The target is the UPF0102 protein HY57_06260 from Xanthomonadales.

Target sequence: MRAAGAAFEQRACVELQRAGFVLLDRNYTTRYGELDLVMLEGDTVVFVEVRHRLHASHGGAAASVTASKQARLVAAAQLWLSTHPKHAQHACRFDVVSYDGAGANARMAHWRHAFESC

Starting nanobody, numbered sequentially along its chain: EVQLVESGGGLVQPGGSLRLSCAASGFTISSYLMAWYRQAPGKGRELVAGILINGGTHYADSVKGRFTISRDNAKNTLYLQMNSLRPEDTAVYYCAAIGLRLGTGSGYAHWGQGTLVTVSS

In silico complex, binder last:
Amino acid sequence: MRAAGAAFEQRACVELQRAGFVLLDRNYTTRYGELDLVMLEGDTVVFVEVRHRLHASHGGAAASVTASKQARLVAAAQLWLSTHPKHAQHACRFDVVSYDGAGANARMAHWRHAFESC
Amino acid sequence: EVQLVESGGGLVQPGGSLRLSCAASGFTISSYLMAWYRQAPGKGRELVAGILINGGTHYADSVKGRFTISRDNAKNTLYLQMNSLRPEDTAVYYCAAIGLRLGTGSGYAHWGQGTLVTVSS
Repeated sequence: MRAAGAAFEQRACVELQRAGFVLLDRNYTTRYGELDLVMLEGDTVVFVEVRHRLHASHGGAAASVTASKQARLVAAAQLWLSTHPKHAQHACRFDVVSYDGAGANARMAHWRHAFESC
Repeated sequence: EVQLVESGGGLVQPGGSLRLSCAASGFTISSYLMAWYRQAPGKGRELVAGILINGGTHYADSVKGRFTISRDNAKNTLYLQMNSLRPEDTAVYYCAAIGLRLGTGSGYAHWGQGTLVTVSS
């Protein structure tokens, strides 16, 4: 499970870098939450959650993140910003990159602003 | 208008103690990650301690066991208790609020003007 997750995280990182994102950090882990990828797009810090599902047709939106997971992502993001203060004035957002299917043929989707309601 | 006003700095001998206060207005500190930073002459600004919305705390390794961050949500005030002070702790100390809005994802920080702490014989 972790090794497969790491492979998709690496694929997401490469794809986002090709799209012009700059990697700031990865696998940032605290007792309050974890961040898969922290990227910079222009002047915006983008916290990216990478997800993998074998079947795209099963329920729930690919970008759907539970309230509990959102709270942990927010806590980790706030701590990351506090330890990287040169980025604390930047706009930020949460994105999801989803992979649907198996292996190299898994289809990638990039969901910008995955937590868009406040 | 958002303001953070630090107080409690001063001159203290090595081994002494100081308590810094940060009075916040224009926002509710319980909705932010509140933090203390410091900047010594000729150095960059570094995180000293933070207190998360949920009350969890975080400390720089150099101050663990000597400094304690706390907040009083009713008074909208953040504190830093500094014990066993060393000359290396000499710096301007800044209060900060680190905000994050879900949905728009705007990250932003509010900073105080700082209070000077000098630790010397």

Every structure and binding outcome here is computed by prediction, and none is measured.

## Variant 1: I53N

Q: Does I53N, in the binder's CDR2, hurt or help binding to the target?

A: It is predicted to help, and this variant becomes the incumbent, the best design so far. The isoleucine only grazes target Q78 and the asparagine has no steady partner, so the benefit may be indirect. The backbone of binder S31 gains a hydrogen bond to target Q78, while binder L100 and L102 settle against target A77 and C92, respectively. Binder H58 leaves target L79, and binder G105 loses its backbone hydrogen bond with target C92.

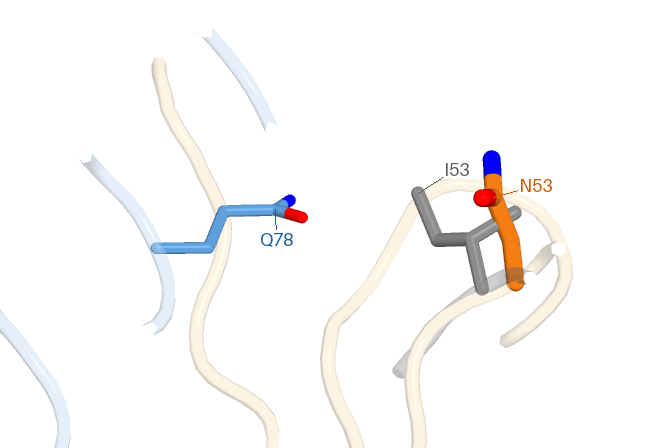
I53N beside target Q78, with the old side chain in gray, the new one in orange and the target residue in blue. The close-ups each come from a single predicted structure, whose polar contacts are dashed; the text follows the consensus of the predictions, so the two can differ.

## Variant 2: N54F

Q: Does N54F, in CDR2, reduce the binder's affinity?

A: Yes, predicted affinity decreases. The asparagine has no stable contact, whereas the phenylalanine rests against target Y32, and binder H58 returns to target L79. These added contacts do not explain the decline. The incumbent keeps N54.

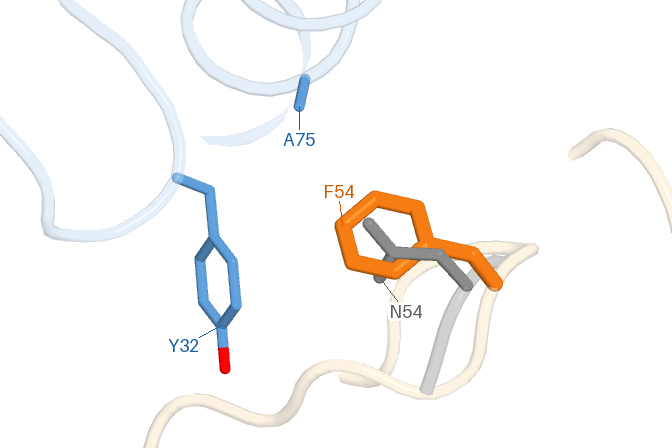
N54F with target Y32 and A75.

## Variant 3: L33A

Q: Is binding lost with L33A, in CDR1?

A: No, the model shows a gain, and L33A joins I53N in the incumbent. Leucine lies against target Q78, L79 and S82, while alanine reaches only Q78. Binder L52 now packs against target Q78, and binder N53 hydrogen-bonds to it as binder S31 lets go. Binder Y37 also meets target P85. The smaller side chain probably gives its neighbours room to fit against the target helix.

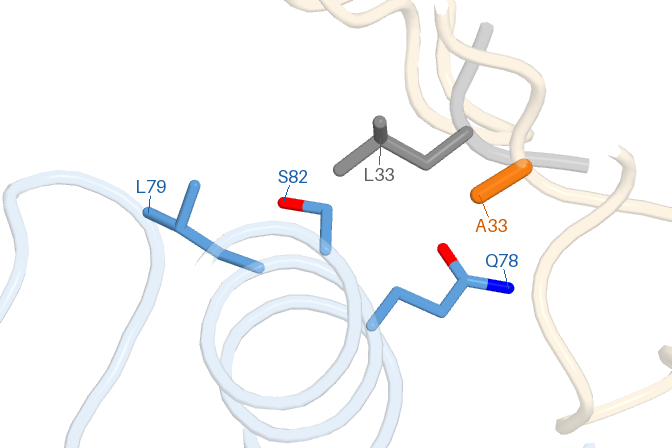
L33A with target Q78, L79 and S82.

## Variant 4: L52D

Q: Does L52D, in CDR2, favour binding or disfavour it?

A: It strongly disfavours predicted binding, so the incumbent stands. Leucine nestles among target Y32, A75, Q78 and L79, but with aspartate the binder cannot be placed reliably. A short, charged side chain is probably a poor match for this largely nonpolar patch.

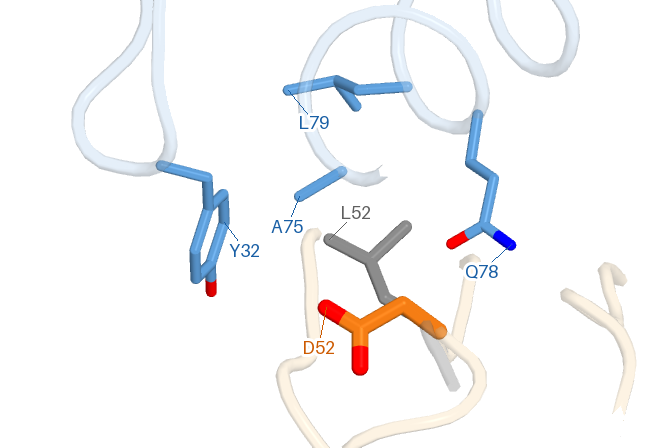
L52D laid onto the earlier design's pose, with target Y32, A75, Q78 and L79.

## Variant 5: Y108F

Q: Would Y108F, in CDR3, disrupt binding?

A: Yes, modelled binding weakens, and the tyrosine stays. Either ring only brushes target A88 and Q89, and binder I98 gains packing against target A88. The substitution removes a hydroxyl group, but the contacts do not show why that matters.

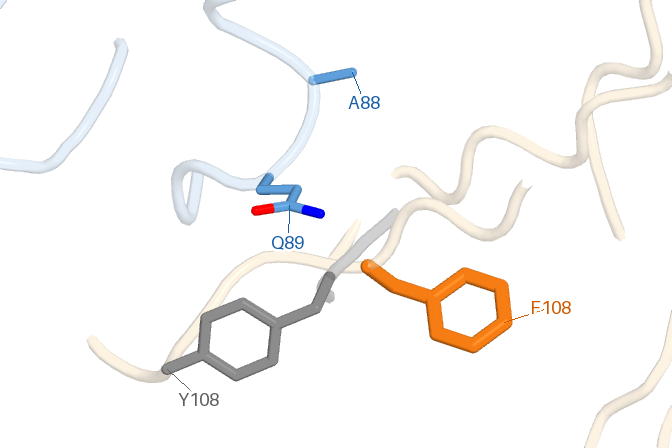
Y108F with target A88 and Q89.

## Variant 6: L52R

Q: How does L52R, in CDR2, change binding?

A: It severely erodes predicted binding and is not kept. Leucine's fit against target Y32, A75, Q78 and L79 gives way to an uncertain placement of the whole binder. Both charges fare badly here, which suggests that the patch prefers a nonpolar partner.

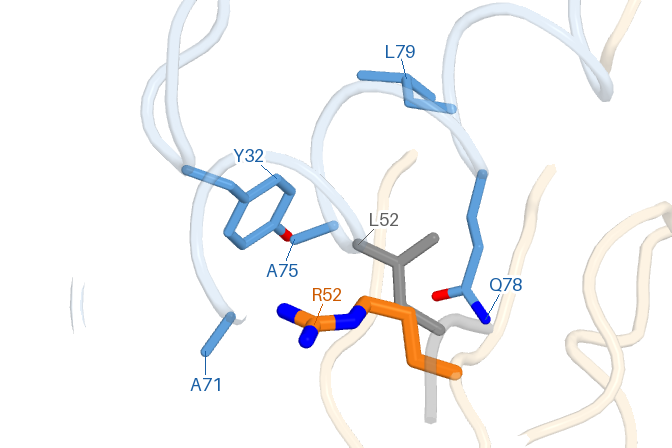
L52R with target Y32, A71, A75, Q78 and L79.

## Variant 7: N54L

Q: Does N54L, in CDR2, help binding or hurt it?

A: It is expected to hurt, so the incumbent is unchanged. The asparagine by now lightly touches target Y32 and A75. Leucine finds no lasting contact, although binder N53 gains a backbone hydrogen bond to target Q78. Together with N54F, this suggests that a small polar residue suits this edge of the interface better than a hydrophobic one.

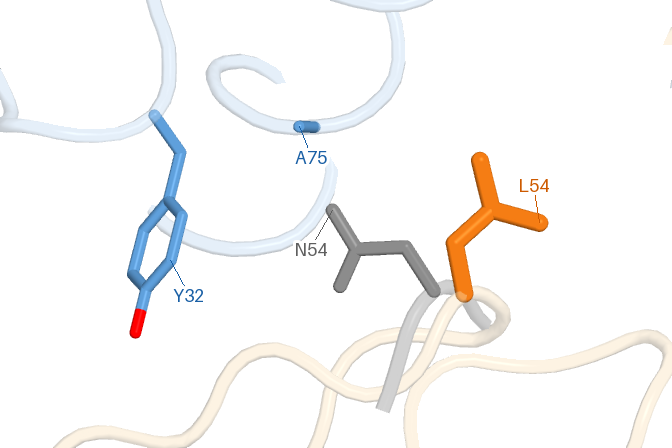
N54L with target Y32 and A75.

## Variant 8: G56W

Q: Does G56W, in CDR2, lower affinity for the target?

A: Yes, computed affinity drops sharply, and the glycine is retained. Glycine scarcely reaches target Y32. Tryptophan packs against it, but binder L52 loses contact with target Q78. The large ring may crowd the loop, or the loop may need a backbone shape that glycine adopts more easily.

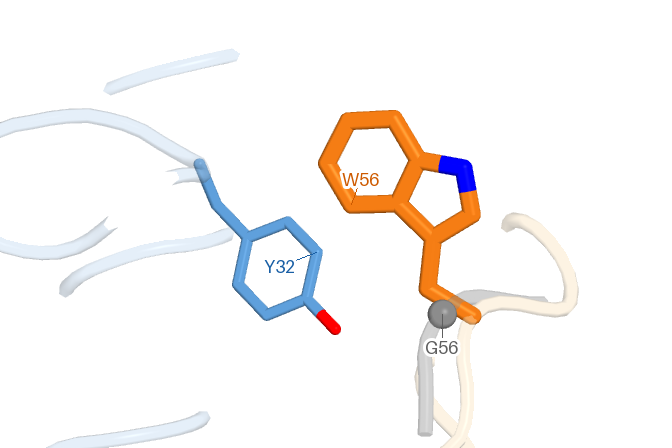
G56W with target Y32.

## Variant 9: A33M

Q: Is binding lost with A33M, in CDR1?

A: Yes, predicted binding declines steeply, and the alanine stays. Where alanine touches only target Q78, methionine also covers L79 and S82, as the original leucine does. Binder L47 gains contact with target S82, but binder L52 and N53 lose their packing and hydrogen bond, respectively, with target Q78. Binder H58 also loses its hydrogen bond to target S82. Bulk here seems to hold CDR2 away from the helix.

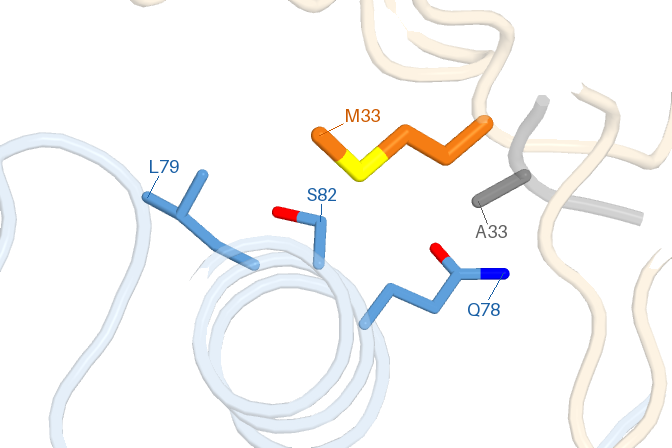
A33M with target Q78, L79 and S82.

## Variant 10: T104Q

Q: Is binding favoured or disfavoured by T104Q, in CDR3?

A: Neither, it seems: the prediction is about the same, and the incumbent remains. Neither threonine nor glutamine holds a contact with the target, so this is probably an exchange of polar groups facing solvent. A new hydrogen bond from the backbone of binder L100 to target S117 brings no evident advantage.

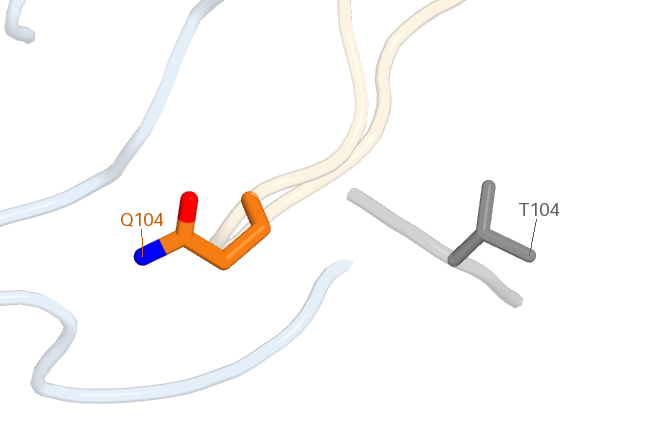
T104Q with the old binder laid onto the new pose and no target residue near enough to draw.

## Variant 11: L52Q

Q: Would L52Q, in CDR2, disrupt binding to the target?

A: Yes, binding is predicted to be badly disrupted, and the leucine is kept. Its packing against target Y32, A75, Q78 and L79 has no counterpart with glutamine, which yields no dependable bound structure. Glutamine is polar but neutral, so charge alone cannot explain the results at this position. The likely common cause is the loss of leucine's hydrophobic fit.

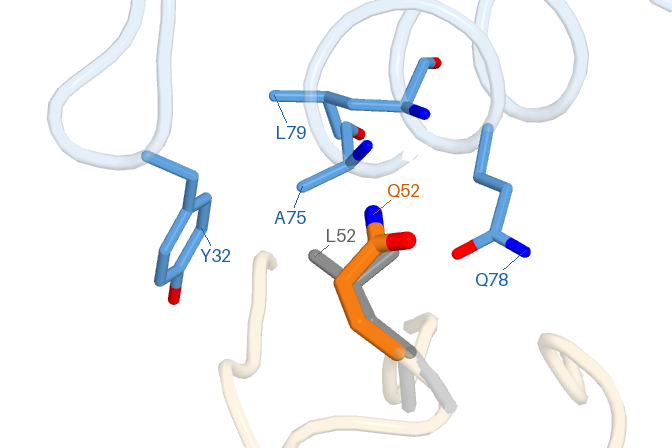
L52Q with target Y32, A75, Q78 and L79.

## Variant 12: T57F

Q: Briefly, what does T57F, in CDR2, do to binding?

A: It erodes modelled binding and is set aside. Both residues hydrogen-bond through their backbone to target R31 and Y32, and the ring adds no packing. Binder H58, next door, loses its hydrogen bond to target S82, which may account for the decline.

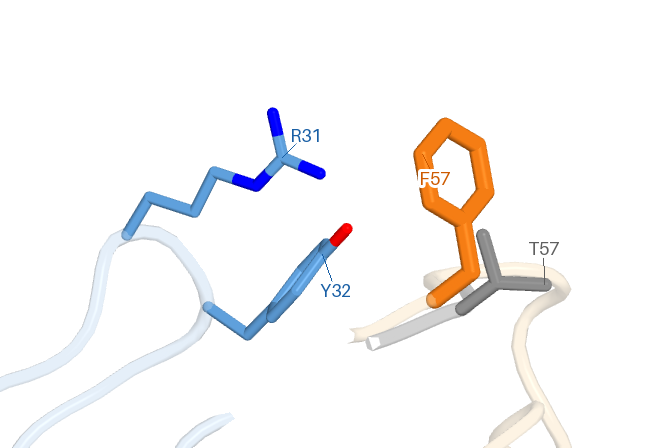
T57F with target R31 and Y32.

## Variant 13: L100E

Q: Does L100E, in CDR3, hurt or help binding?

A: It hurts greatly in the prediction, so the incumbent holds. Leucine sits against target V74, A77, Q78, L81, C92 and F94, a mostly hydrophobic surface. Glutamate makes no stable contact, though the backbone of binder L102 gains a hydrogen bond to target S117. Burying a carboxylate on that surface is probably too costly, and the residue finds no other partner.

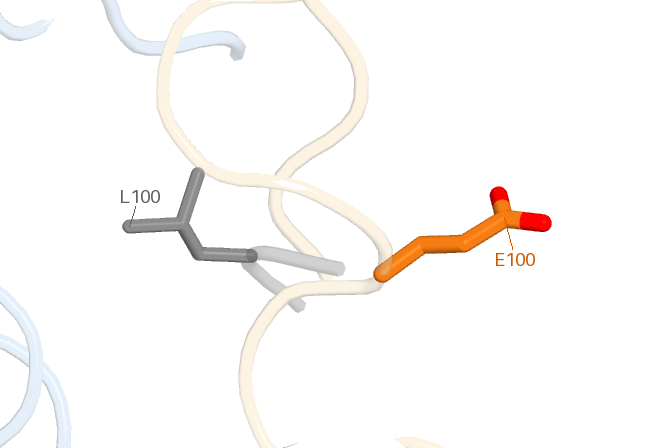
L100E with the old binder overlaid on the new pose and no target residue within drawing range.

## Variant 14: G103H

Q: Does G103H, in CDR3, reduce the binder's affinity?

A: Yes, affinity is expected to fall, and the glycine stays. Glycine just skims target E116, while histidine hydrogen-bonds to it and leans on target H113. The contacts alone do not explain the loss, though the loop may depend on glycine's flexibility.

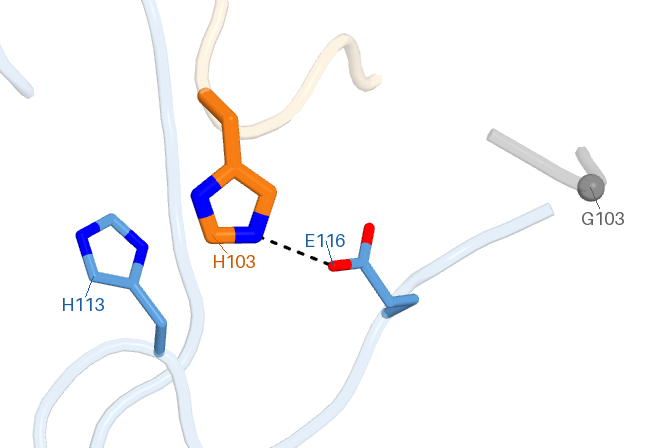
G103H with target H113 and E116, the old binder laid onto the new pose.

## Variant 15: L100H

Q: Is binding lost with L100H, in CDR3?

A: No, predicted binding improves, and L100H enters the incumbent. Leucine's packing against target V74, A77, Q78, L81, C92 and F94 is replaced by a hydrogen bond between the backbones of binder H100 and target H90, and the binder shifts its pose.

Binder L47 gains contact with target S82, and binder N53 now packs against target Q78 and bonds to it through the backbone instead. Binder T57 loses its bond to target Y32, and binder W111 leaves target P85. The benefit probably comes from the new arrangement as a whole, since the histidine's own bond does not use its ring.

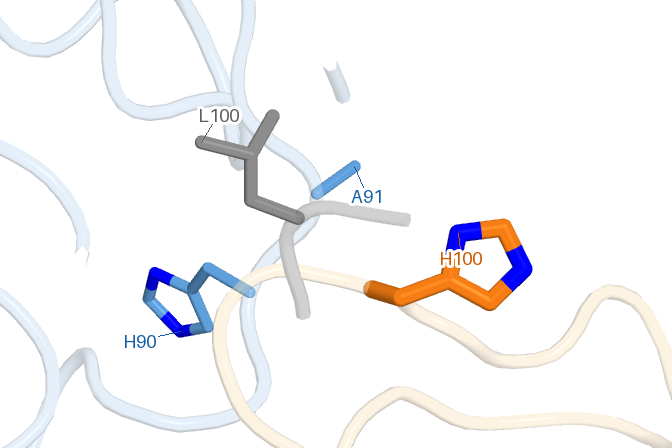
L100H with target H90 and A91, the old binder laid onto the new pose.

## Variant 16: A35L

Q: Does A35L, in CDR1, favour binding or disfavour it?

A: It heavily disfavours binding in the model and is not adopted. Alanine has no steady contact, whereas leucine presses on target S82, and the pose moves. Binder T57 regains its backbone bond to target Y32, and binder L102 meets target C92 and F94. However, binder L47 leaves target T83, and target Q78 loses both the packing of binder L52 and the backbone bond from binder N53. The extra bulk plausibly spoils the fit along the helix.

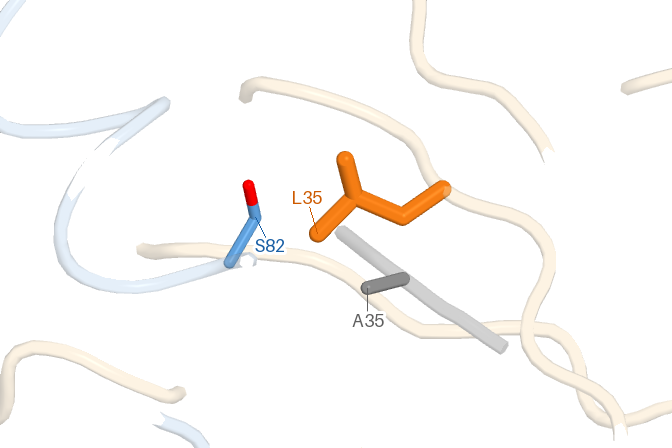
A35L with target S82.

## Variant 17: A33F

Q: Would A33F, in CDR1, disrupt binding?

A: Yes, the predicted disruption is severe, and the incumbent keeps its alanine. Alanine fits against target Q78, but phenylalanine leaves the binder without a reliable placement. Leucine, methionine and phenylalanine all trail alanine here, which points to a limit on size.

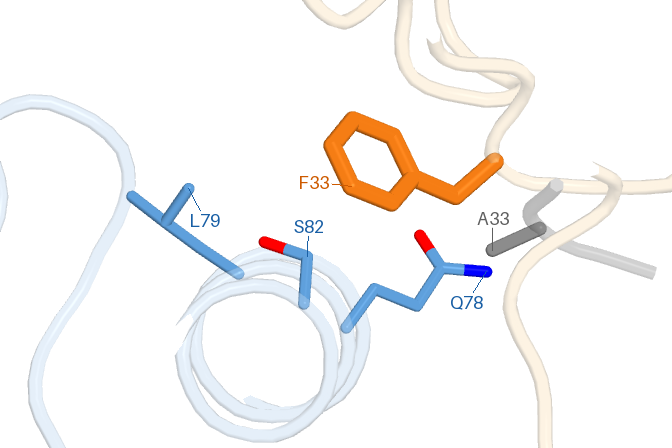
A33F with target Q78, L79 and S82.

## What this target wants from a binder

The best design overall is L33A+I53N+L100H. It is predicted to bind far better than the starting nanobody, and its interface is modelled with confidence.

Final sequence: EVQLVESGGGLVQPGGSLRLSCAASGFTISSYAMAWYRQAPGKGRELVAGILNNGGTHYADSVKGRFTISRDNAKNTLYLQMNSLRPEDTAVYYCAAIGHRLGTGSGYAHWGQGTLVTVSS

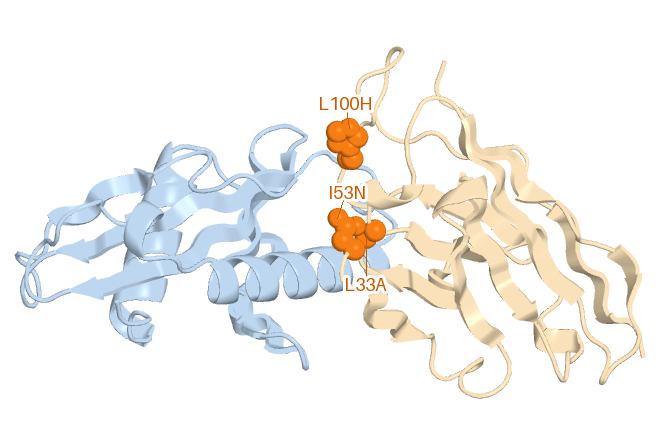
The final complex, with the target in pale blue, the binder in pale orange and the side chains of L33A+I53N+L100H as orange spheres.

The predictions favour a close fit along the target helix from A75 to T83, especially around Q78 and S82. Binder position 52 does best with hydrophobic leucine, which bridges target Y32, A75 and Q78. Positions 33 and 35 do best with alanine, apparently because it leaves room for that fit, and position 53 prefers asparagine to isoleucine. Binder Y37 and H58 supply hydrogen bonds to target S82, hydrophobic binder L47 and I98 pack along the helix, and the backbone of binder T57 holds target R31.

CDR3 is predicted to lie along the target loop from A88 to H90. Binder G99 and H100 pair backbone to backbone with target A88 and H90, respectively, and histidine is the best residue tried at position 100. Binder A96, A109 and W111 surround target Q89, while binder Y108 hydrogen-bonds to target D43.

The predictions argue against polar or charged residues at binder position 52, bulk at 33 and 35, large hydrophobic residues at 54, and glutamate at 100. They also prefer the binder's G56, T57, G103 and Y108 to the replacements tried. Added contact at one residue often comes with weaker predicted binding, so a substitution is best judged by its effect on the whole interface.